# Nanobody edits against a DUF2551 domain-containing protein

The target is a DUF2551 domain-containing protein, or possibly one domain of it.

Target sequence: MGSIRSKIKSRVEKFIEVDSTGYRRAILCIFIKVKKATIDELHEMLGKKYNVSRNTVASMVGYIHSKLGILRSHKESYKTPMVYTLREEYLDLLMKVVNTPPESSNDAIA

Starting nanobody, numbered sequentially along the chain: QVQLQESGGGLVQPGGSLRLSCAASGTPLAGLYAGWYRQAPGKERELVASILFVDITNYAESVEGRFTISRDNVKNTLYLQMNSLKPEDTAMYYCRDFESKSWGQGTQVTVSS

Folding the sequences together gives this model.
Amino acid sequence: MGSIRSKIKSRVEKFIEVDSTGYRRAILCIFIKVKKATIDELHEMLGKKYNVSRNTVASMVGYIHSKLGILRSHKESYKTPMVYTLREEYLDLLMKVVNTPPESSNDAIA
Amino acid sequence: QVQLQESGGGLVQPGGSLRLSCAASGTPLAGLYAGWYRQAPGKERELVASILFVDITNYAESVEGRFTISRDNVKNTLYLQMNSLKPEDTAMYYCRDFESKSWGQGTQVTVSS
């Protein structure tokens, strides 16, 4: 159990480490807050700060779902949008990762 | 260019309260990843509280339950409500915008009987 959680933690850390736009951390924050959302709901919430396309949001959520393994997906029916839900067992891990201050390490290497 | 200006510090007795303010210009705080730090004499600067996108908050263990971070997006201002103050809370308090890595100049809080 701890080694699986450590691998997921490392993947999430790496996912946001290369986040030059801030979109990746922001999407994780949204899932921590609302627990579940559709792509359109995520796009609307991100749009309050970011100029990001729906296709970019969909691509990022697909990556989070398939590569990070922290989401479940569900459709109510074939006519409704896919709902992505944060797996509850990773909430505490995500809170820790997103709350790590950017310059708490001495990282200004030339 | 983000500029930050703290205010609201002062001298207060143990058990008292203060509310610190940080006025931001150059970016809206509505989406800011921001926080309050403090630095006591002879000690390193430490994070006290942070607020993230969609108002996710986090606190240092030493202040949890006593301090509350918040923001007012209309006034573009970050707040730290400090209750039940103790002498060990005496420090210079700084706000910081984590995205721009900008610091304010600080406001002094002194808790003494």

All structures and binding outcomes here are computed predictions, not measurements.

## L32->N

L32->N, in CDR1, is predicted to strengthen binding greatly. The leucine only grazes target K49, whereas asparagine hydrogen-bonds to it, and binder Y33 gains contact with target P101. A polar amide probably suits the charged lysine better than a hydrocarbon does. This mutant becomes the template, the running best on which further edits are made.

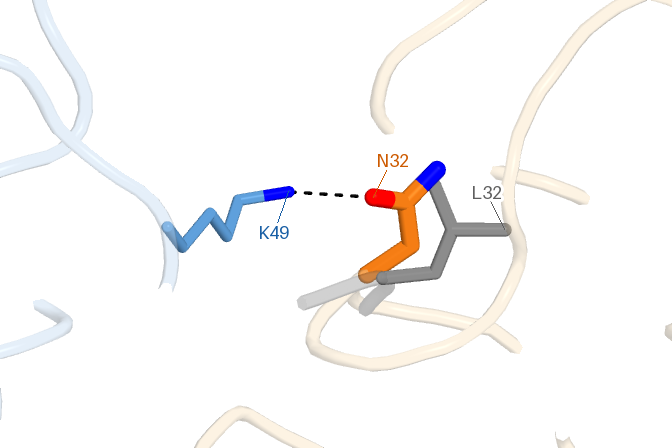
L32->N beside target K49, with the old side chain in gray, the new one in orange and the target in blue. Throughout, dashed lines are the polar contacts of just the one model drawn; the text goes by what most predictions agree on, which may be fewer bonds.

## Y33->F + V54->A

Y33->F + V54->A is expected to help. In CDR1, F33 gives up tyrosine's hydrogen bond to the target's N99 backbone but lies against R25 and the stretch from N99 to P102. In CDR2, the smaller A54 keeps target K33 and leaves C29 and I30. These contacts do not show which edit brings the gain. Both enter the template.

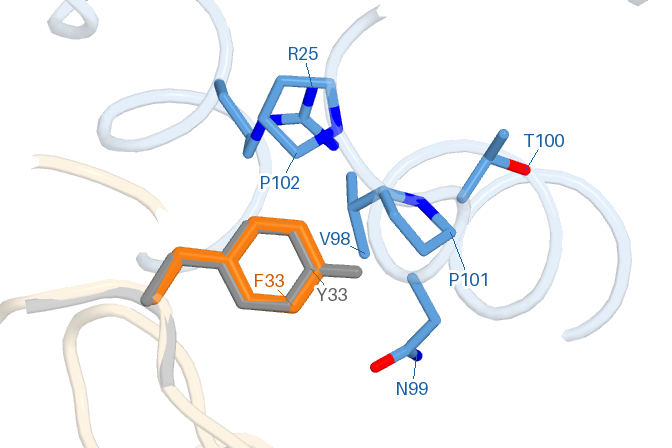
Y33->F with target R25 and V98 through P102.

## P28->T + F33->Y + L52->Q + I56->L

P28->T + F33->Y + L52->Q + I56->L is predicted to be helpful. In CDR2, Q52 keeps leucine's contact with target C29 and adds hydrogen bonds to N99 and the V98 backbone. The restored Y33 bonds to the target's N99 backbone again. L56 holds target C29, I32 and K33 but loses M95, while binder position 28 makes no lasting contact in either form. The new hydrogen bonds are a plausible source of the gain, though this mutant cannot separate the edits. All four are carried forward.

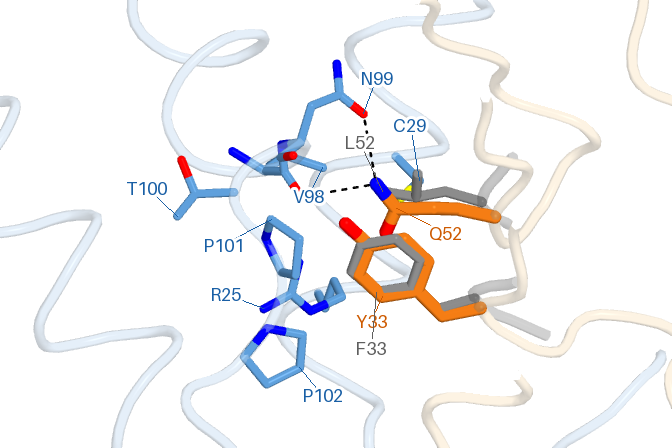
F33->Y and L52->Q with target R25, C29 and V98 through P102.

## N32->D + Y33->L

N32->D + Y33->L is expected to hurt badly. The mutant cannot be placed reliably on the target, so its contacts are unknown. It replaces both the amide that bonds to target K49 and the ring that meets R25, P101 and P102, and either change could be responsible. The template stays.

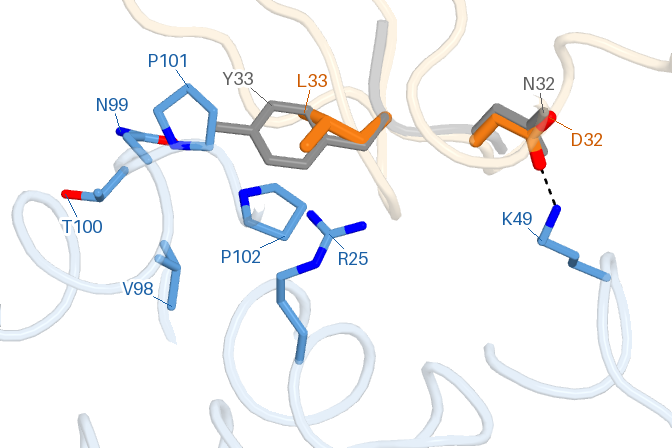
N32->D and Y33->L with target R25, K49 and V98 through P102.

## Q52->L

Q52->L is predicted to weaken binding. Leucine still reaches target C29, V98 and N99, but its side chain cannot form glutamine's hydrogen bonds. A bond from binder S50 to target N99 and a contact from Y33 to target T100 do not compensate. This lone reversion supports keeping Q52, probably because its amide satisfies polar groups at the end of the target helix.

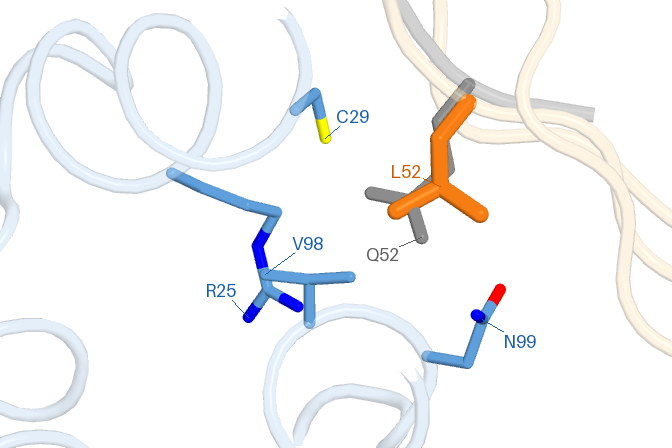
Q52->L with target R25, C29, V98 and N99.

## G31->N + Y33->N

G31->N + Y33->N is predicted to be very harmful. In CDR1, N31 keeps glycine's backbone hydrogen bond to target K49 and also leans against that residue. N33, however, only brushes target R25, losing the prolines and the bond to N99, and binder L56 loses target K33. The missing ring looks the likelier cause. Neither edit is kept.

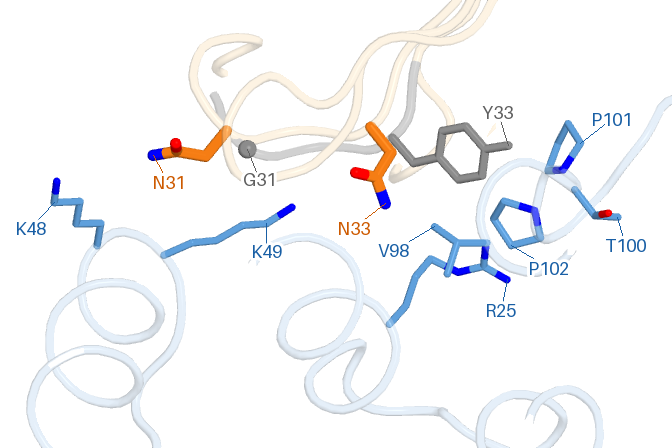
G31->N and Y33->N with target residues including R25, K49, P101 and P102.

## F53->L

F53->L, in CDR2, is expected to hurt. Phenylalanine spans a largely hydrophobic patch formed by target A26, C29 and I30 on one helical stretch, M45, L46 and K49 on another, and the adjoining Y50. Leucine retains only A26, I30 and K49, and seems too small to fill the site. F53 stays.

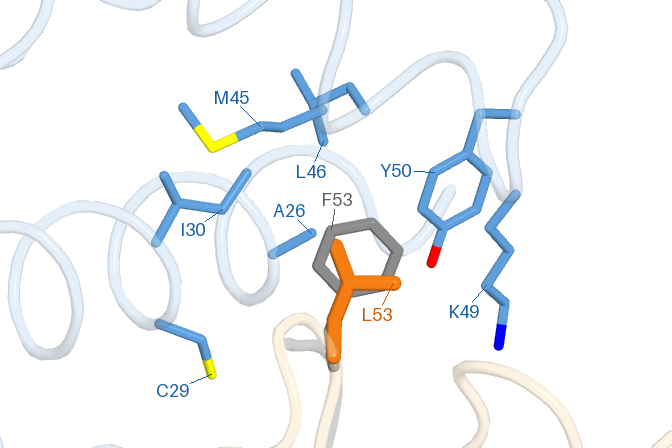
F53->L among target A26, C29, I30, M45, L46, K49 and Y50.

## G31->F + Y33->F + Q52->L + L56->I

Together, G31->F + Y33->F + Q52->L + L56->I are predicted to weaken binding sharply. F31 keeps the backbone bond and rests against target K48 and K49, F33 adds target T100, and I56 adds target M95. But the hydrogen bonds from binder positions 33 and 52 disappear, and F53 loses target M45. The added nonpolar contact apparently cannot offset the combined cost, and the template is unchanged.

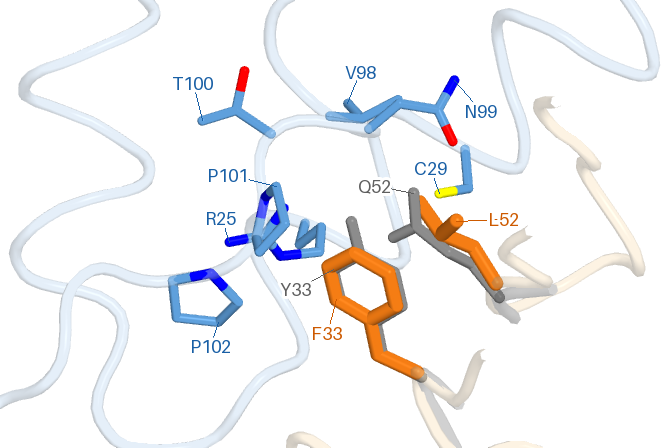
Y33->F and Q52->L with target R25, C29 and V98 through P102.

## G31->D + F53->W

G31->D + F53->W is expected to hurt considerably. D31 keeps the backbone bond and touches target K49, with no salt bridge evident. W53 covers most of phenylalanine's patch but misses target L46. Such modest contact changes do not explain so large a drop. The bulkier ring may fit poorly, or CDR1 may need glycine's flexibility. Both edits are dropped.

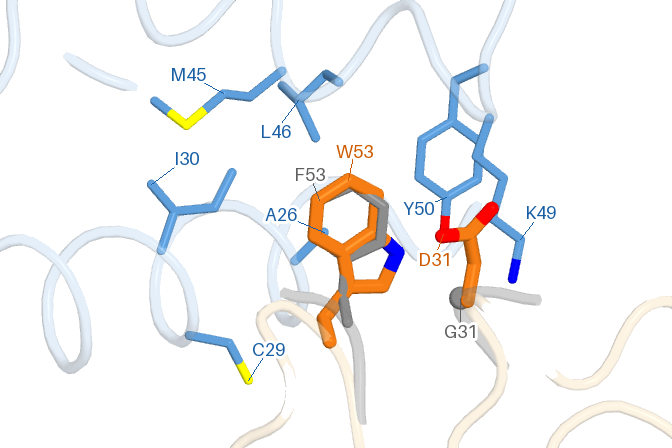
G31->D and F53->W with target residues including C29, I30, L46 and K49.

## Q52->L + L56->I

Q52->L + L56->I is predicted to be harmful. L52 again forfeits the hydrogen bonds to target V98 and N99. I56 reaches target M95, but framework L47 loses target P101 and binder F53 loses target M45. The outcome resembles that of Q52->L alone, so isoleucine offers no evident rescue, and the template stands.

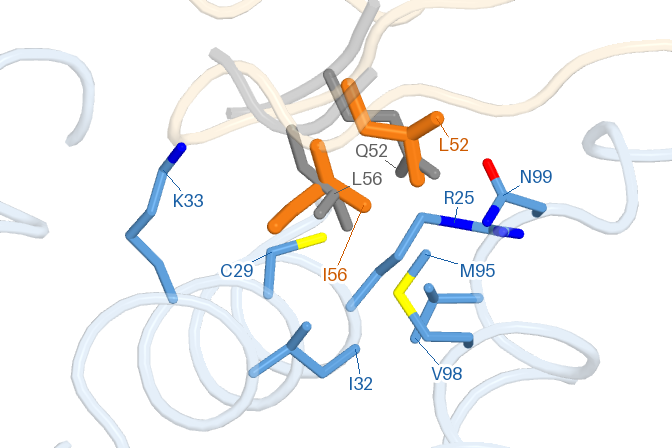
Q52->L and L56->I with target residues including C29, I32, M95, V98 and N99.

## Y33->N

On its own, Y33->N is predicted to weaken binding greatly. Asparagine scarcely reaches target R25 and loses P101, P102 and the N99 backbone. Binder Q52 gains a hydrogen bond to target R25, while L56 loses target K33. This edit is enough to account for the G31->N + Y33->N result, and suggests that a short polar group cannot replace a broad ring against the prolines. Y33 stays.

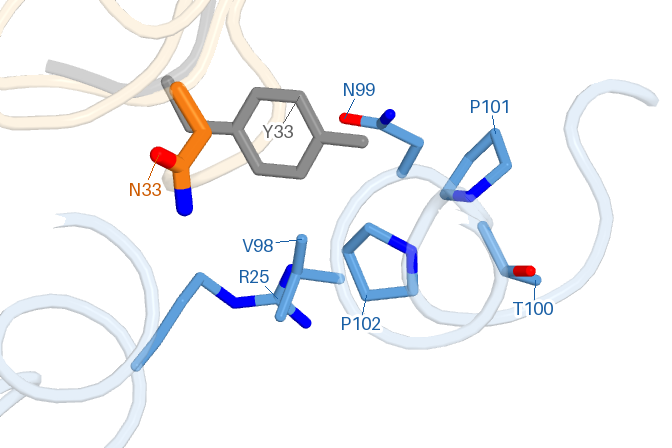
Y33->N with target R25 and V98 through P102.

## Y33->M + F98->R

Y33->M + F98->R is predicted to be very harmful, and no dependable binding mode emerges. In the template, Y33 and CDR3's F98 both lie against target P101 and P102. A flexible methionine and a charged arginine plausibly make poorer partners for proline than aromatic faces do, though their shares of the loss are unknown. Neither is adopted.

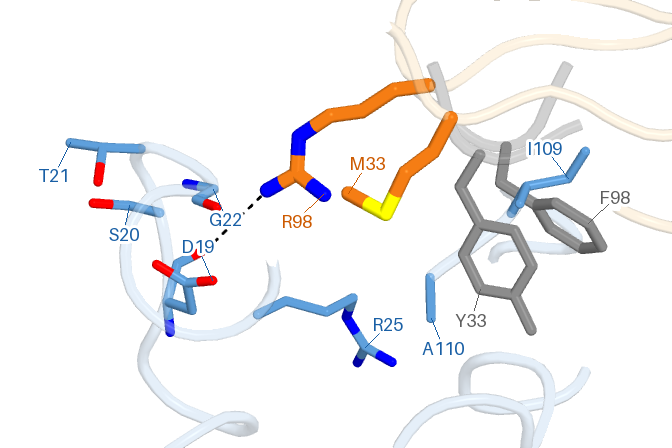
Y33->M and F98->R with target D19 through G22, R25, I109 and A110.

## Y33->F

Y33->F is predicted to be harmless, with no clear gain either. Phenylalanine keeps target R25, P101 and P102 and adds T100, while losing the bond to the N99 backbone. The ring therefore seems to matter more than the hydroxyl. This hints that V54->A contributed to the earlier paired gain, although the background differed. The template keeps Y33.

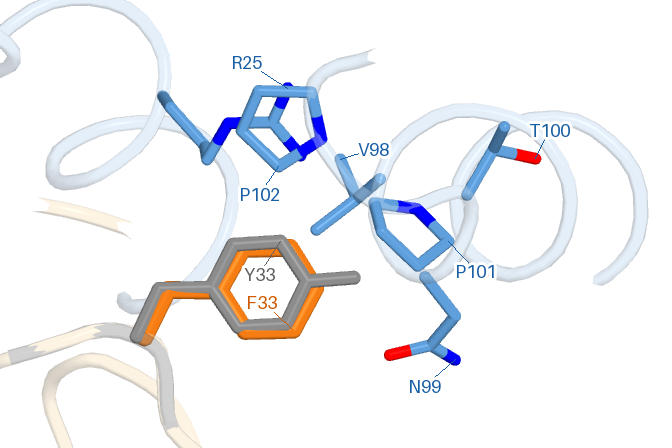
Y33->F beside target R25 and V98 through P102.

## Y33->D + F53->L

Y33->D + F53->L is expected to hurt severely and is set aside. Its position on the target is too uncertain for contacts to be read. F53->L is already unfavorable alone, and putting a small acid where Y33 meets the target's prolines probably compounds the damage.

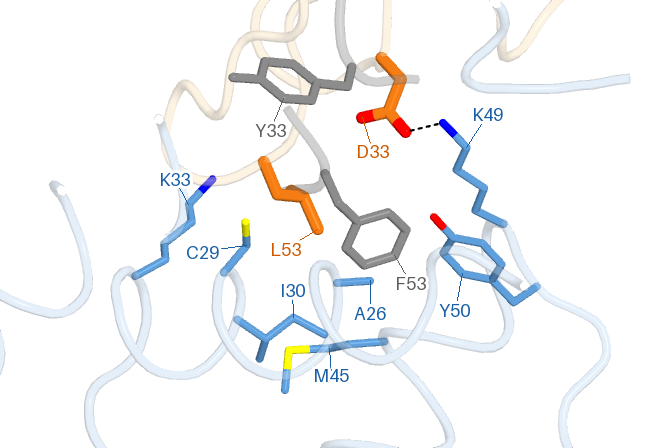
Y33->D and F53->L with target residues including A26, C29, I30, M45 and K49.

## Y33->F + F53->E

Y33->F + F53->E is predicted to weaken binding drastically, leaving no trustworthy model of the complex. Since Y33->F is tolerated alone, suspicion falls on E53, which would bring a charge into the hydrophobic patch around target I30, M45 and L46. The template is retained.

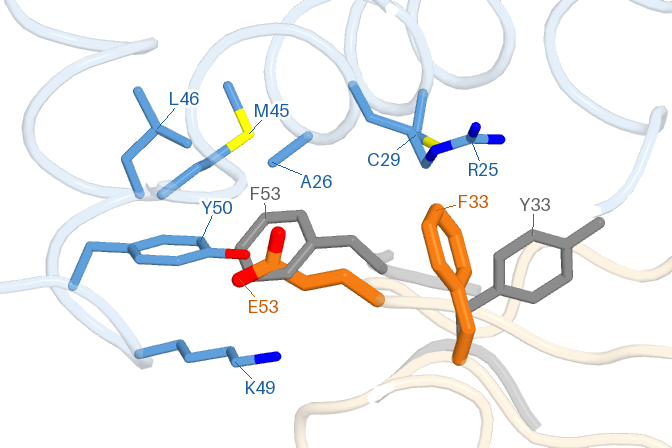
Y33->F + F53->E laid onto the template's pose, with target residues including R25, C29, M45, L46 and K49.

## L56->N

L56->N is predicted to be very harmful. Leucine sits against target C29, I32 and K33 along a helix face, whereas asparagine only skims C29, I32, V98 and N99. The two side chains are similar in size, so the loss probably reflects a need for nonpolar surface here. L56 stays.

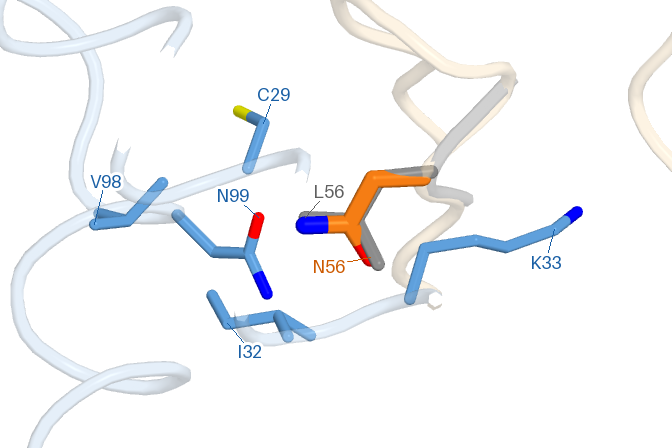
L56->N with target C29, I32, K33, V98 and N99.

## N32->M + Y33->L + D55->E + L56->F

N32->M + Y33->L + D55->E + L56->F is expected to hurt greatly and is not kept. It removes the amide that bonds to target K49 and the ring beside the prolines, enlarges the side chain facing target I32, and lengthens a CDR2 acid that only grazes target K33. With no reliable placement, the loss cannot be traced to any one edit.

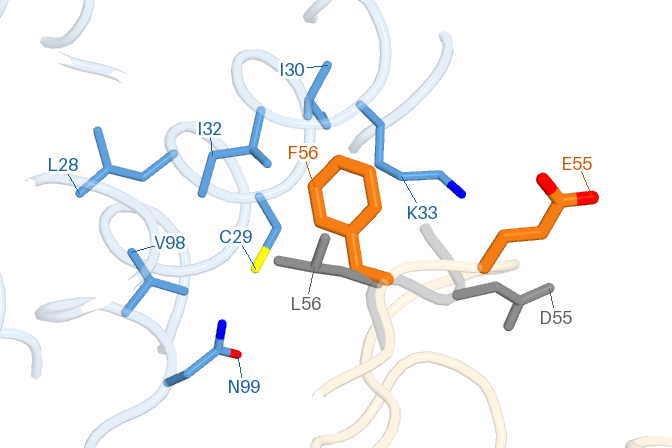
D55->E and L56->F laid onto the template's pose, with target residues including C29, I32, K33 and V98.

## Y33->F + D55->R

Y33->F + D55->R is predicted to weaken binding sharply, and the mutant's docking is uncertain. The tolerance of Y33->F alone points toward R55 or the combination. D55 makes only marginal contact with target K33, so lost contact explains little, but arginine might be repelled by that lysine. The template stands.

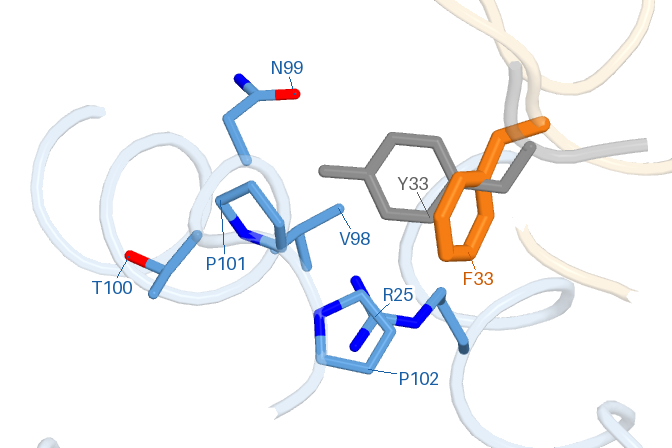
Y33->F in this mutant, laid onto the template's pose, with target R25 and V98 through P102.

## Y33->A + Q52->D + F53->L + A54->K

Y33->A + Q52->D + F53->L + A54->K is predicted to be very harmful and is discarded. It strips out two aromatic rings, replaces the hydrogen-bonding glutamine with a shorter acid, and sets a positive charge near target K33. Any of these could contribute, and no credible arrangement of the complex is available to distinguish them.

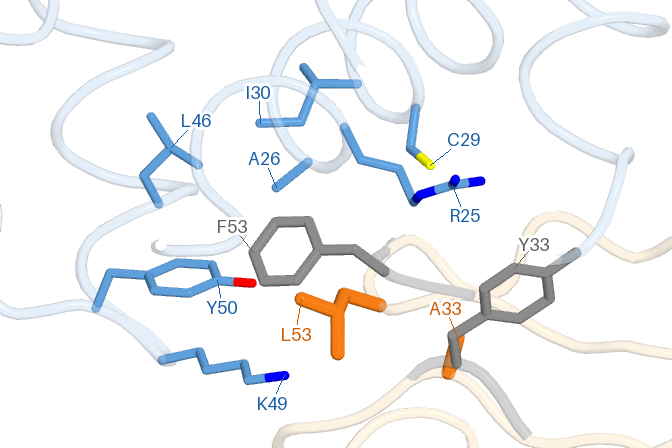
Y33->A and F53->L laid onto the template's pose, with target residues including R25, C29, I30, L46 and K49.

## P28->T + L32->N + L52->Q + V54->A + I56->L

The best design overall is the third mutant, which differs from the start by these edits and is predicted to bind far more strongly, through a confidently modelled interface.

Final sequence: QVQLQESGGGLVQPGGSLRLSCAASGTTLAGNYAGWYRQAPGKERELVASIQFADLTNYAESVEGRFTISRDNVKNTLYLQMNSLKPEDTAMYYCRDFESKSWGQGTQVTVSS

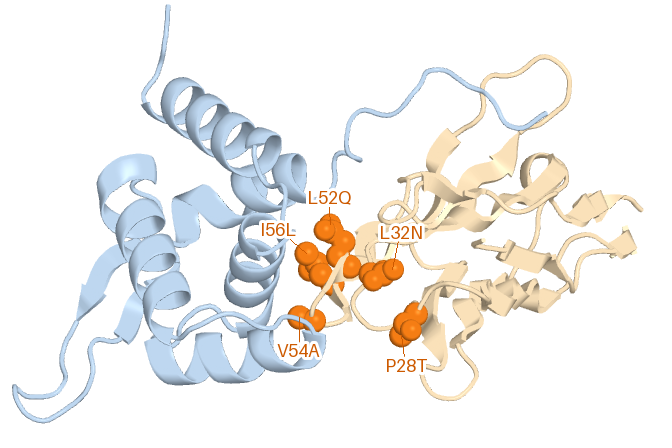
The whole final complex, with the target in pale blue, the binder in pale orange and side chains that differ from the start as orange spheres.

The predictions favor a binder built around three anchors. Position 33 needs an aromatic ring, tyrosine or phenylalanine, against target R25, P101 and P102. Position 53 does best with phenylalanine in the hydrophobic patch around target I30 and L46. Position 56 calls for an aliphatic side chain such as leucine against target C29, I32 and K33.

Beside these anchors, the predictions prefer amides to leucine where hydrogen-bond partners are available: N32 for target K49, and Q52 for target N99 and the V98 backbone. In the modelled complex, binder G31 and E99 also engage target K49, binder L47 and F98 support the proline site, and binder N58 touches target N99, though none of these is tested alone.

The clearest things to avoid are short polar side chains at binder positions 33 and 56, and a smaller or charged one at 53. Replacing G31, or introducing W53, R55 or R98, also looks risky, but that evidence comes only from combined edits.